Engineer: The target is a Sigma-70-like protein from Dinghuibacter: MKERNTHLLDVADVPEDTLISLMKAGETKAYRYFFWEYADYVNTLAHSLLSNPEDAQVVMQQIMRDVWTKRKTSWLKAPLKPFLYREVYRQCQPFLEGKRRASLLGRLFRP

The starting antibody Fv is: VH: QVQLLESGGKLVKPGGSLRLSCAASGFTFSDDQMIWIRQAPGKGLEWISYIYYDGDVAIYADSLMGRFTISRDNAKNSLYLQMNSLRTEDTAVYYCARGEVFEVSLFFLEIAFDHWGQGTLVTVSS VL: DIVMTQSPLSLPVTPGEPASISCRSSQSRPPGFGLPDVEWYLQKPGQSPQLLIYLVSNRYSGVPDRFSGSGSGTDFTLKISRVEAEDAGVYYCMQDLILSITFGGGTKVEIK

Here is the predicted structure of the unmutated complex.
Amino acid sequence: MKERNTHLLDVADVPEDTLISLMKAGETKAYRYFFWEYADYVNTLAHSLLSNPEDAQVVMQQIMRDVWTKRKTSWLKAPLKPFLYREVYRQCQPFLEGKRRASLLGRLFRP
Amino acid sequence: QVQLLESGGKLVKPGGSLRLSCAASGFTFSDDQMIWIRQAPGKGLEWISYIYYDGDVAIYADSLMGRFTISRDNAKNSLYLQMNSLRTEDTAVYYCARGEVFEVSLFFLEIAFDHWGQGTLVTVSS
Amino acid sequence: DIVMTQSPLSLPVTPGEPASISCRSSQSRPPGFGLPDVEWYLQKPGQSPQLLIYLVSNRYSGVPDRFSGSGSGTDFTLKISRVEAEDAGVYYCMQDLILSITFGGGTKVEIK
Repeated sequence: MKERNTHLLDVADVPEDTLISLMKAGETKAYRYFFWEYADYVNTLAHSLLSNPEDAQVVMQQIMRDVWTKRKTSWLKAPLKPFLYREVYRQCQPFLEGKRRASLLGRLFRP
Repeated sequence: QVQLLESGGKLVKPGGSLRLSCAASGFTFSDDQMIWIRQAPGKGLEWISYIYYDGDVAIYADSLMGRFTISRDNAKNSLYLQMNSLRTEDTAVYYCARGEVFEVSLFFLEIAFDHWGQGTLVTVSS
Repeated sequence: DIVMTQSPLSLPVTPGEPASISCRSSQSRPPGFGLPDVEWYLQKPGQSPQLLIYLVSNRYSGVPDRFSGSGSGTDFTLKISRVEAEDAGVYYCMQDLILSITFGGGTKVEIK
């Protein structure tokens, strides 16, 4: 049977499961779409937690890199916005813990 | 070094079938997308089919009307093209090529076909 | 389906002179993932095609800087600033849209 040469990628409303499947398969155009659609959402969430735009960008960049590098695993899951929210929260924790430790150490230093 | 070697091209009669192979070496075959392209004598390049790394998803040029099937065996580092109901217009040199992923800029990925085999000639004639 | 129209069909060039090859896509607007994904390939006589340019303007590793690509929308151009004898062959543009790959008809560059 002839396979269809078209998926829903030529339309504005790409189903999330289709987008995830194409990224898992290695389709770089699906990854570009994902970045286009979700990078600002992720960055905004990280910025709301960290209040430092440089740290927020580090978290966003790491999550976007993880989406590609972990594409062949079961890590990336629909629905995408709740998944990304949880990942932002998880990956922000080291920055918050590091800032608390650095602040504590500064208070302990006395001449 | 990356190497791709097509084989199986020969003379076949119209209506016949033929299976082409592409043997890959020098890279991690299971990580890359693969493509078949053909070139009729004295003509330009024509895309035939594209297969994703896991072999479960394949895309075909509409002009083939379901007569060709692309497949891969990642354990054997091999790509295949099964051609059925052959016609004289299918006479061509058939190339395989690999799709490597390039990072053009941060988070901007692109696939391009950076290595091609030498081609194998299929002749469809009475 | 997308048609990629190349011009000229044949381009005789004196060594050391510039060359320009045009490629026009019939797609009036890109499908839903945005950017035009145009590549350029060179097929030298008796050889397999080789990648020159990917994503409109990026030179593949080892490609001399006399080759440059540009374009947007439906119009794309490959330029060779100073043609050398080894540049002879047939140049193909290609558009890689999701689920569709289309080559141009080719431009034969001949060294006079």

Analyst: All structures and outcomes here are computed predictions, not measurements.

Engineer: Numbering sequentially along the heavy (H:) and light (L:) chains, what does H:Y53D + L:G32R do?

Analyst: The pair is predicted to be helpful and becomes the incumbent. In CDR-H2, H:Tyr53 lies against target Lys24, Ala25 and Lys72; aspartate trades that packing and a hydrogen bond for a salt bridge to Lys72. In CDR-L1, where glycine only grazes the target, arginine reaches Ala12 and Trp36 and pairs with Glu37. Charge matching may explain the gain, but neither change is isolated.

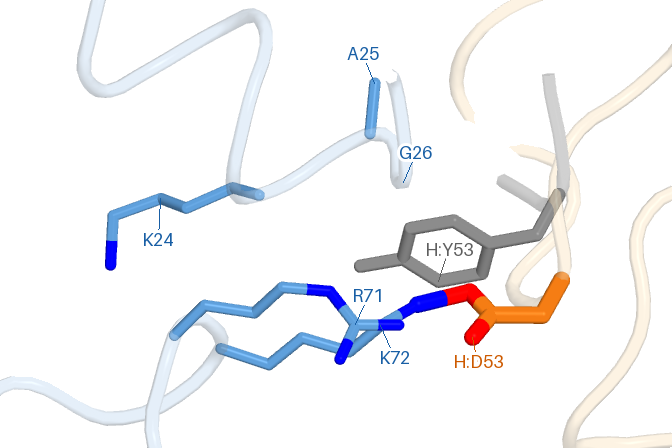
H:Y53D is shown with the old side chain gray, the new one orange, and target residues including Lys24 and Lys72 blue. In every panel, a dashed line is a polar contact in that particular model; the text counts only contacts that most of the models share.

Engineer: What about L:F33I in CDR-L1?

Analyst: It is predicted to be harmless but no better, so the incumbent stays. The ring rests against target Leu9, Arg32 and Tyr33, whereas isoleucine only skims Asp10 and Arg32. The contacts do not explain why this costs so little.

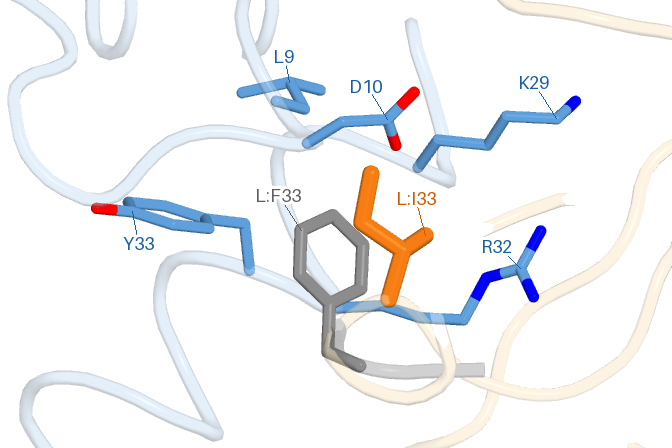
L:F33I appears with target Leu9, Arg32 and Tyr33.

Engineer: And H:E103D + H:L109V in CDR-H3?

Analyst: That design is predicted to bind much more weakly and is dropped. H:Glu103 forms a salt bridge with target Arg65, and H:Leu109 nestles against Thr28, Tyr31 and Trp68. Both replacements are shorter and may not reach, but the complex cannot be modelled reliably, so neither can be singled out.

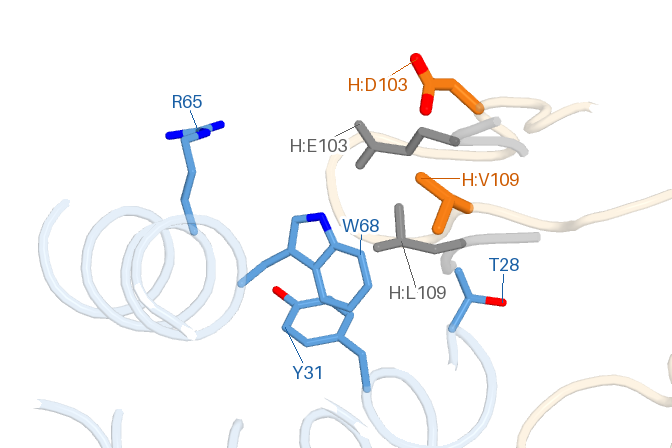
H:E103D + H:L109V is drawn with target Thr28, Tyr31, Arg65 and Trp68.

Engineer: How does H:E110T fare in that loop?

Analyst: It is predicted to bind much more tightly and is carried forward. Glutamate's salt bridge to target Arg32 becomes a hydrogen bond from threonine. A small, neutral group may fit better beside an arginine already paired with L:Asp37, though the contacts alone do not account for so large a gain.

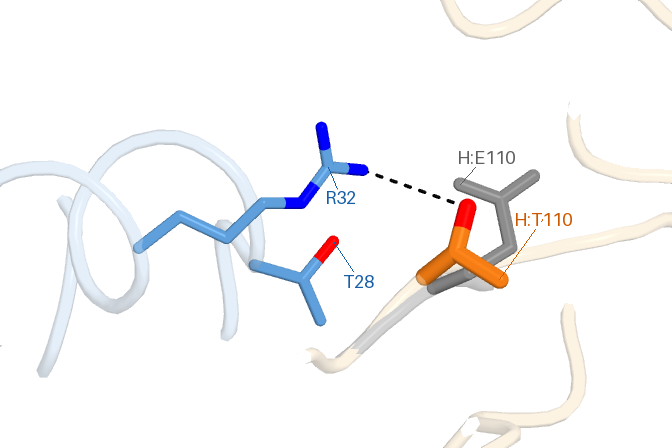
H:E110T is shown beside target Thr28 and Arg32.

Engineer: What happens with H:F107M?

Analyst: The change is predicted to be harmful, so phenylalanine stays. This CDR-H3 ring sits among the target's helical residues Tyr31, Phe35, Gln61, Met64 and Arg65. Methionine loses Tyr31, although neighbouring H:Leu106 picks up Gln61. The patch seems to prefer a broad aromatic face to a flexible chain.

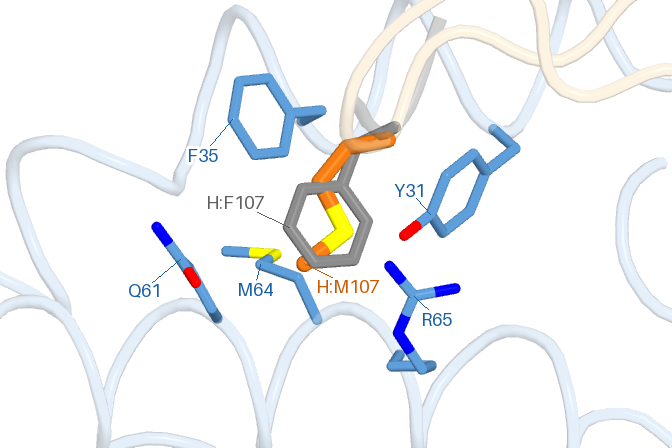
H:F107M appears among target Tyr31, Phe35, Gln61, Met64 and Arg65.

Engineer: And L:D37N in CDR-L1?

Analyst: Much weaker binding is predicted, and the change is discarded. Aspartate forms salt bridges with target Lys29 and Arg32, while asparagine offers only a hydrogen bond to Arg32. The side chains are similar in size, so the missing charge is the likely cause.

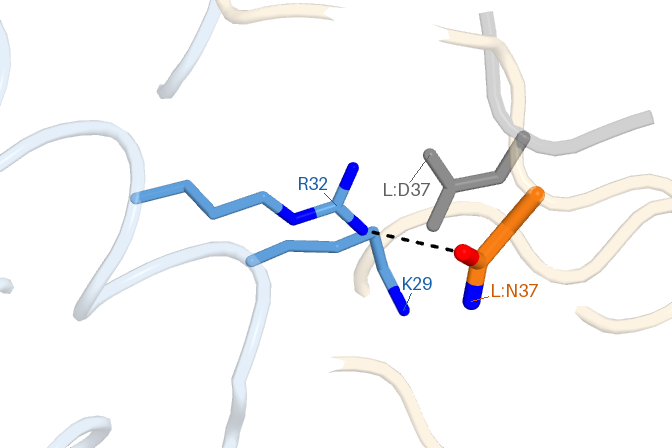
L:D37N is drawn with target Lys29 and Arg32.

Engineer: What does L:F33L do?

Analyst: It is predicted to be harmful and is not kept. Phenylalanine now touches target Arg32, Tyr33 and Trp36. Leucine meets Lys29 and Tyr33 and hydrogen-bonds to Arg32 through its backbone, but misses Trp36. Meanwhile H:Phe107 loses target Tyr31, Gln61 and Met64 as H:Leu106 gains contacts there. Since isoleucine is tolerated in an earlier incumbent, that rearrangement may matter more than losing the ring.

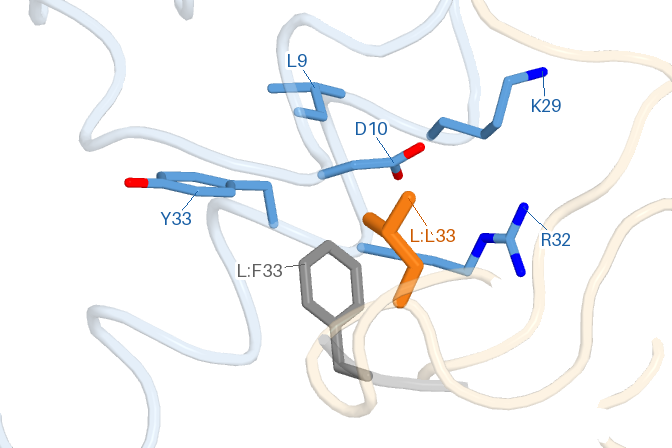
L:F33L is shown near target Lys29, Arg32 and Tyr33, with the old binder overlaid on the new pose.

Engineer: How about H:Y52F + H:V101T?

Analyst: The pair is predicted to bind more weakly, so the incumbent stands. Removing the hydroxyl of H:Tyr52 in CDR-H2 removes a hydrogen bond to target Glu27. In CDR-H3, valine's packing against target Thr28 fades to a glancing touch with the more polar threonine. The binder also shifts, and either change could be responsible.

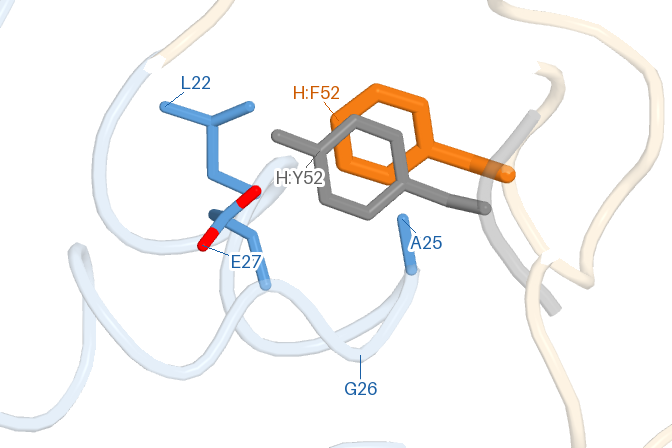
H:Y52F appears with target Ala25, Gly26 and Glu27.

Engineer: What comes of L:L35Y + L:I98L?

Analyst: Predicted binding is about the same, and neither is adopted. In CDR-L1, leucine and tyrosine alike merely brush target Arg32. In CDR-L3, the new leucine keeps target Leu8 and Glu27 while exchanging Val11 and Lys29 for Leu9, which suggests some freedom in aliphatic shape.

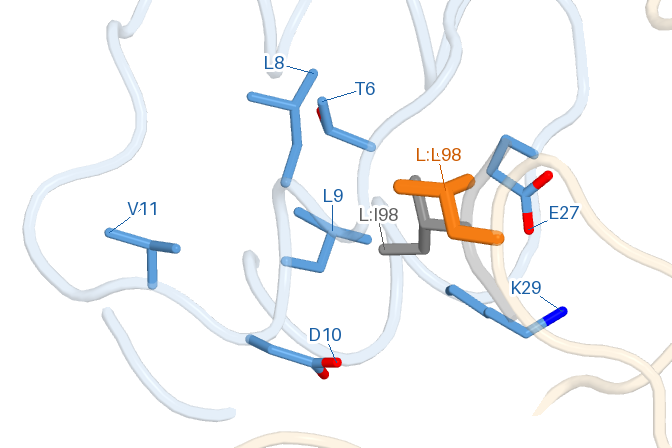
L:I98L is drawn with target Leu8, Leu9, Val11, Glu27 and Lys29.

Engineer: And H:I111T in CDR-H3?

Analyst: This step is predicted to be helpful and gives a new incumbent. Isoleucine simply leans on target Thr28, whereas threonine hydrogen-bonds to it through both side chain and backbone. H:Glu103 and H:Leu109 also gain contact with target Phe109. A polar partner probably suits Thr28 better.

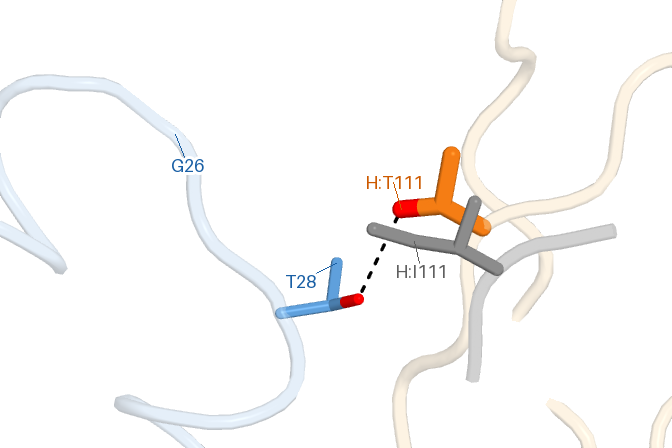
H:I111T is shown beside target Gly26 and Thr28.

Engineer: What about L:S100R in CDR-L3?

Analyst: It is predicted to be neutral, so serine stays. Serine scarcely reaches target Arg4, and arginine finds no lasting partner. L:Arg32 loses its hydrogen bond to the backbone of target Val11, apparently at little cost.

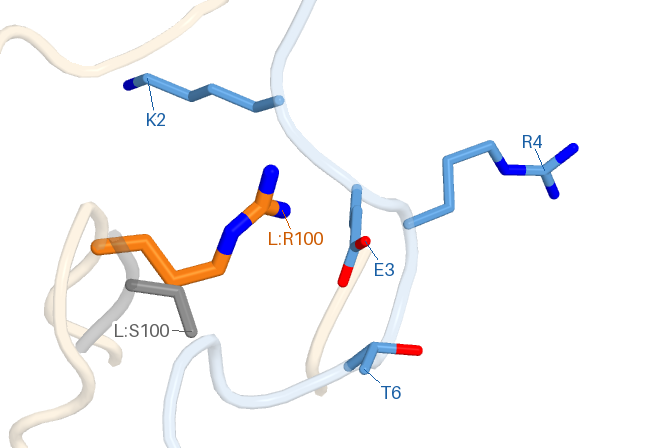
L:S100R appears near target Glu3, Arg4 and Thr6.

Engineer: How does H:L109P do?

Analyst: It is predicted to be very harmful and is rejected. Leucine contacts target Thr28, Tyr31, Trp68, Leu108 and Phe109, and its backbone hydrogen-bonds to Arg32. Proline loses that bond along with Leu108 and Phe109. The binder moves, and the salt bridge from H:Asp53 to target Arg71 breaks. Proline's short, rigid ring may both underfill the site and distort the loop.

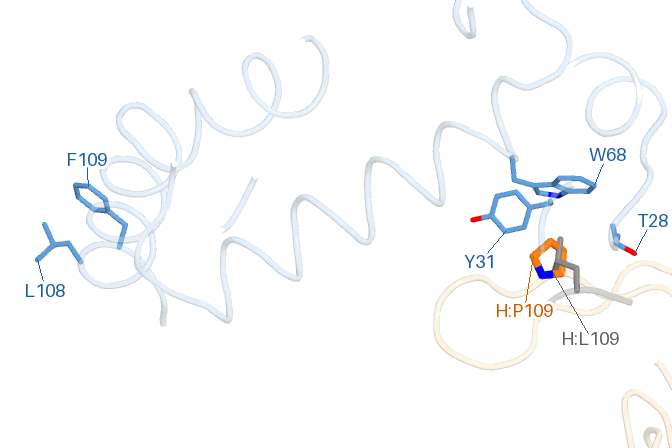
H:L109P is drawn with target Tyr31, Trp68, Leu108 and Phe109.

Engineer: And H:L109F + L:S100R?

Analyst: Weaker binding is predicted, leaving the incumbent in place. Phenylalanine keeps target Thr28, Tyr31, Trp68 and the bond to Arg32, but loses Leu108 and Phe109. The binder shifts, gaining salt bridges elsewhere while H:Thr111 loses its backbone bond to target Thr28. L:Arg100 again lacks a steady partner and is neutral alone, so the bulkier ring is the likelier cause.

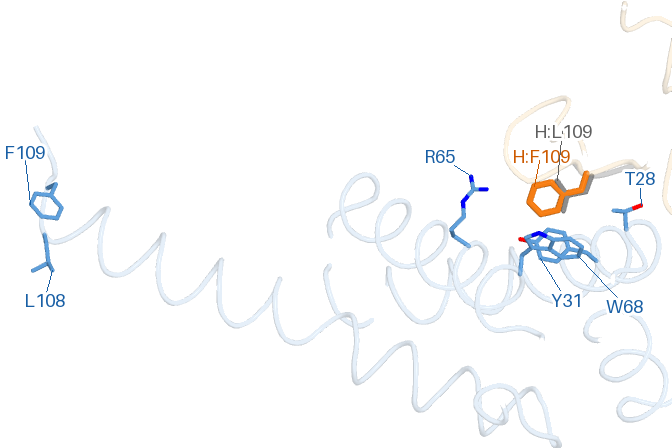
H:L109F appears among target Thr28, Tyr31, Trp68, Leu108 and Phe109.

Engineer: What does H:L109P + L:R32G give?

Analyst: This design is predicted to bind far more weakly and is set aside. Proline again misses target Leu108 and Phe109 in a shifted pose, though here its backbone bond to target Arg32 survives. Glycine gives up L:Arg32's packing against target Asp10, Ala12 and Trp36 and its bond to Val11. Proline alone is already very harmful, so glycine's share is unclear.

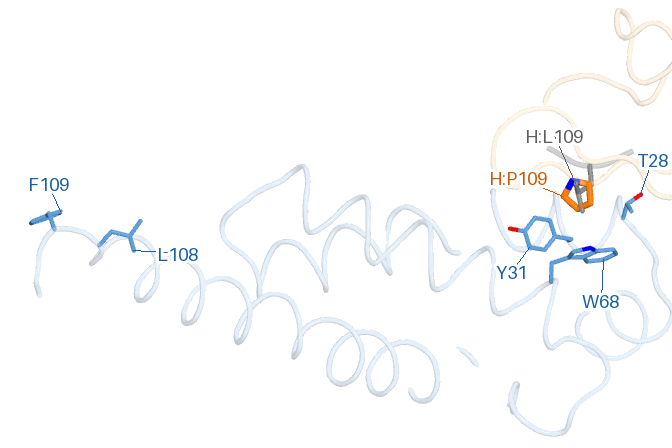
H:L109P is shown with target Thr28, Trp68, Leu108 and Phe109.

Engineer: And L:L99F in CDR-L3?

Analyst: It is predicted to be harmless, without a gain, so leucine remains. Leucine touches target Asn5 and makes a backbone hydrogen bond to Arg4; phenylalanine rests against Leu8 instead, in what looks like an even trade.

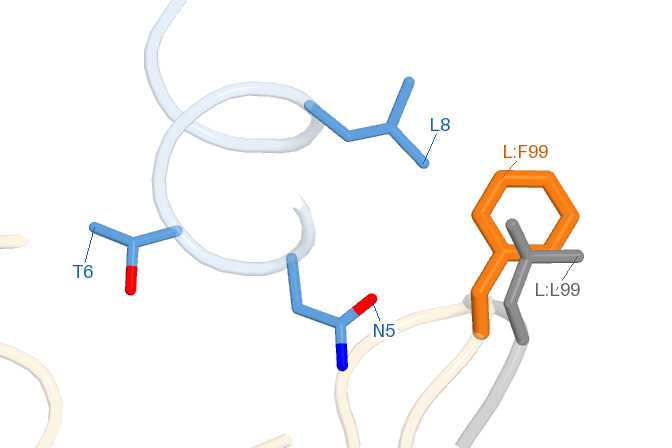
L:L99F is drawn beside target Asn5, Thr6 and Leu8.

Engineer: Which design is best overall?

Analyst: The one carrying H:Y53D + H:E110T + H:I111T + L:G32R, predicted to bind much more tightly than the start: VH: QVQLLESGGKLVKPGGSLRLSCAASGFTFSDDQMIWIRQAPGKGLEWISYIYDDGDVAIYADSLMGRFTISRDNAKNSLYLQMNSLRTEDTAVYYCARGEVFEVSLFFLTTAFDHWGQGTLVTVSS VL: DIVMTQSPLSLPVTPGEPASISCRSSQSRPPRFGLPDVEWYLQKPGQSPQLLIYLVSNRYSGVPDRFSGSGSGTDFTLKISRVEAEDAGVYYCMQDLILSITFGGGTKVEIK

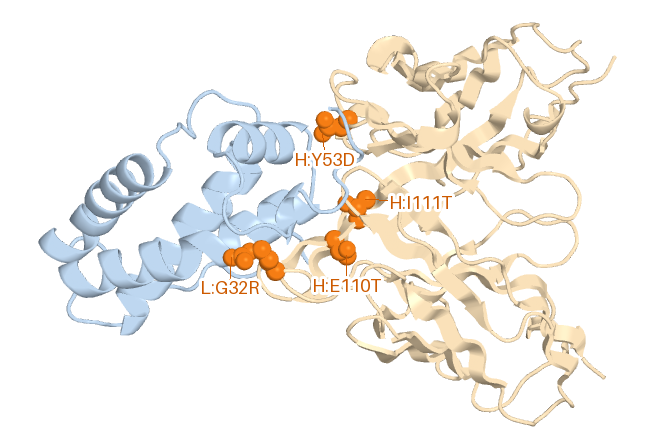
The final complex is shown with the target pale blue, the binder pale orange and the changed side chains as orange spheres.

Engineer: So what does this target want from a binder?

Analyst: The predictions favor a hydrophobic centre in CDR-H3, with aromatic H:Phe107 against target Tyr31, Phe35 and Met64, and H:Leu109 against Trp68, Leu108 and Phe109. Beside it they favor small polar side chains, H:Thr110 and H:Thr111, and a negative charge at L:Asp37 facing target Lys29 and Arg32. H:Asp53 near target Arg71 and Lys72 and L:Arg32 near Trp36 are supported as a pair.

They disfavor neutralizing L:Asp37, replacing H:Leu109 with proline or probably phenylalanine, and putting methionine at H:Phe107 or leucine at L:Phe33. The combinations H:E103D + H:L109V and H:Y52F + H:V101T are also best avoided. The changes tried at L:Leu35, L:Ile98, L:Leu99 and L:Ser100 make little predicted difference.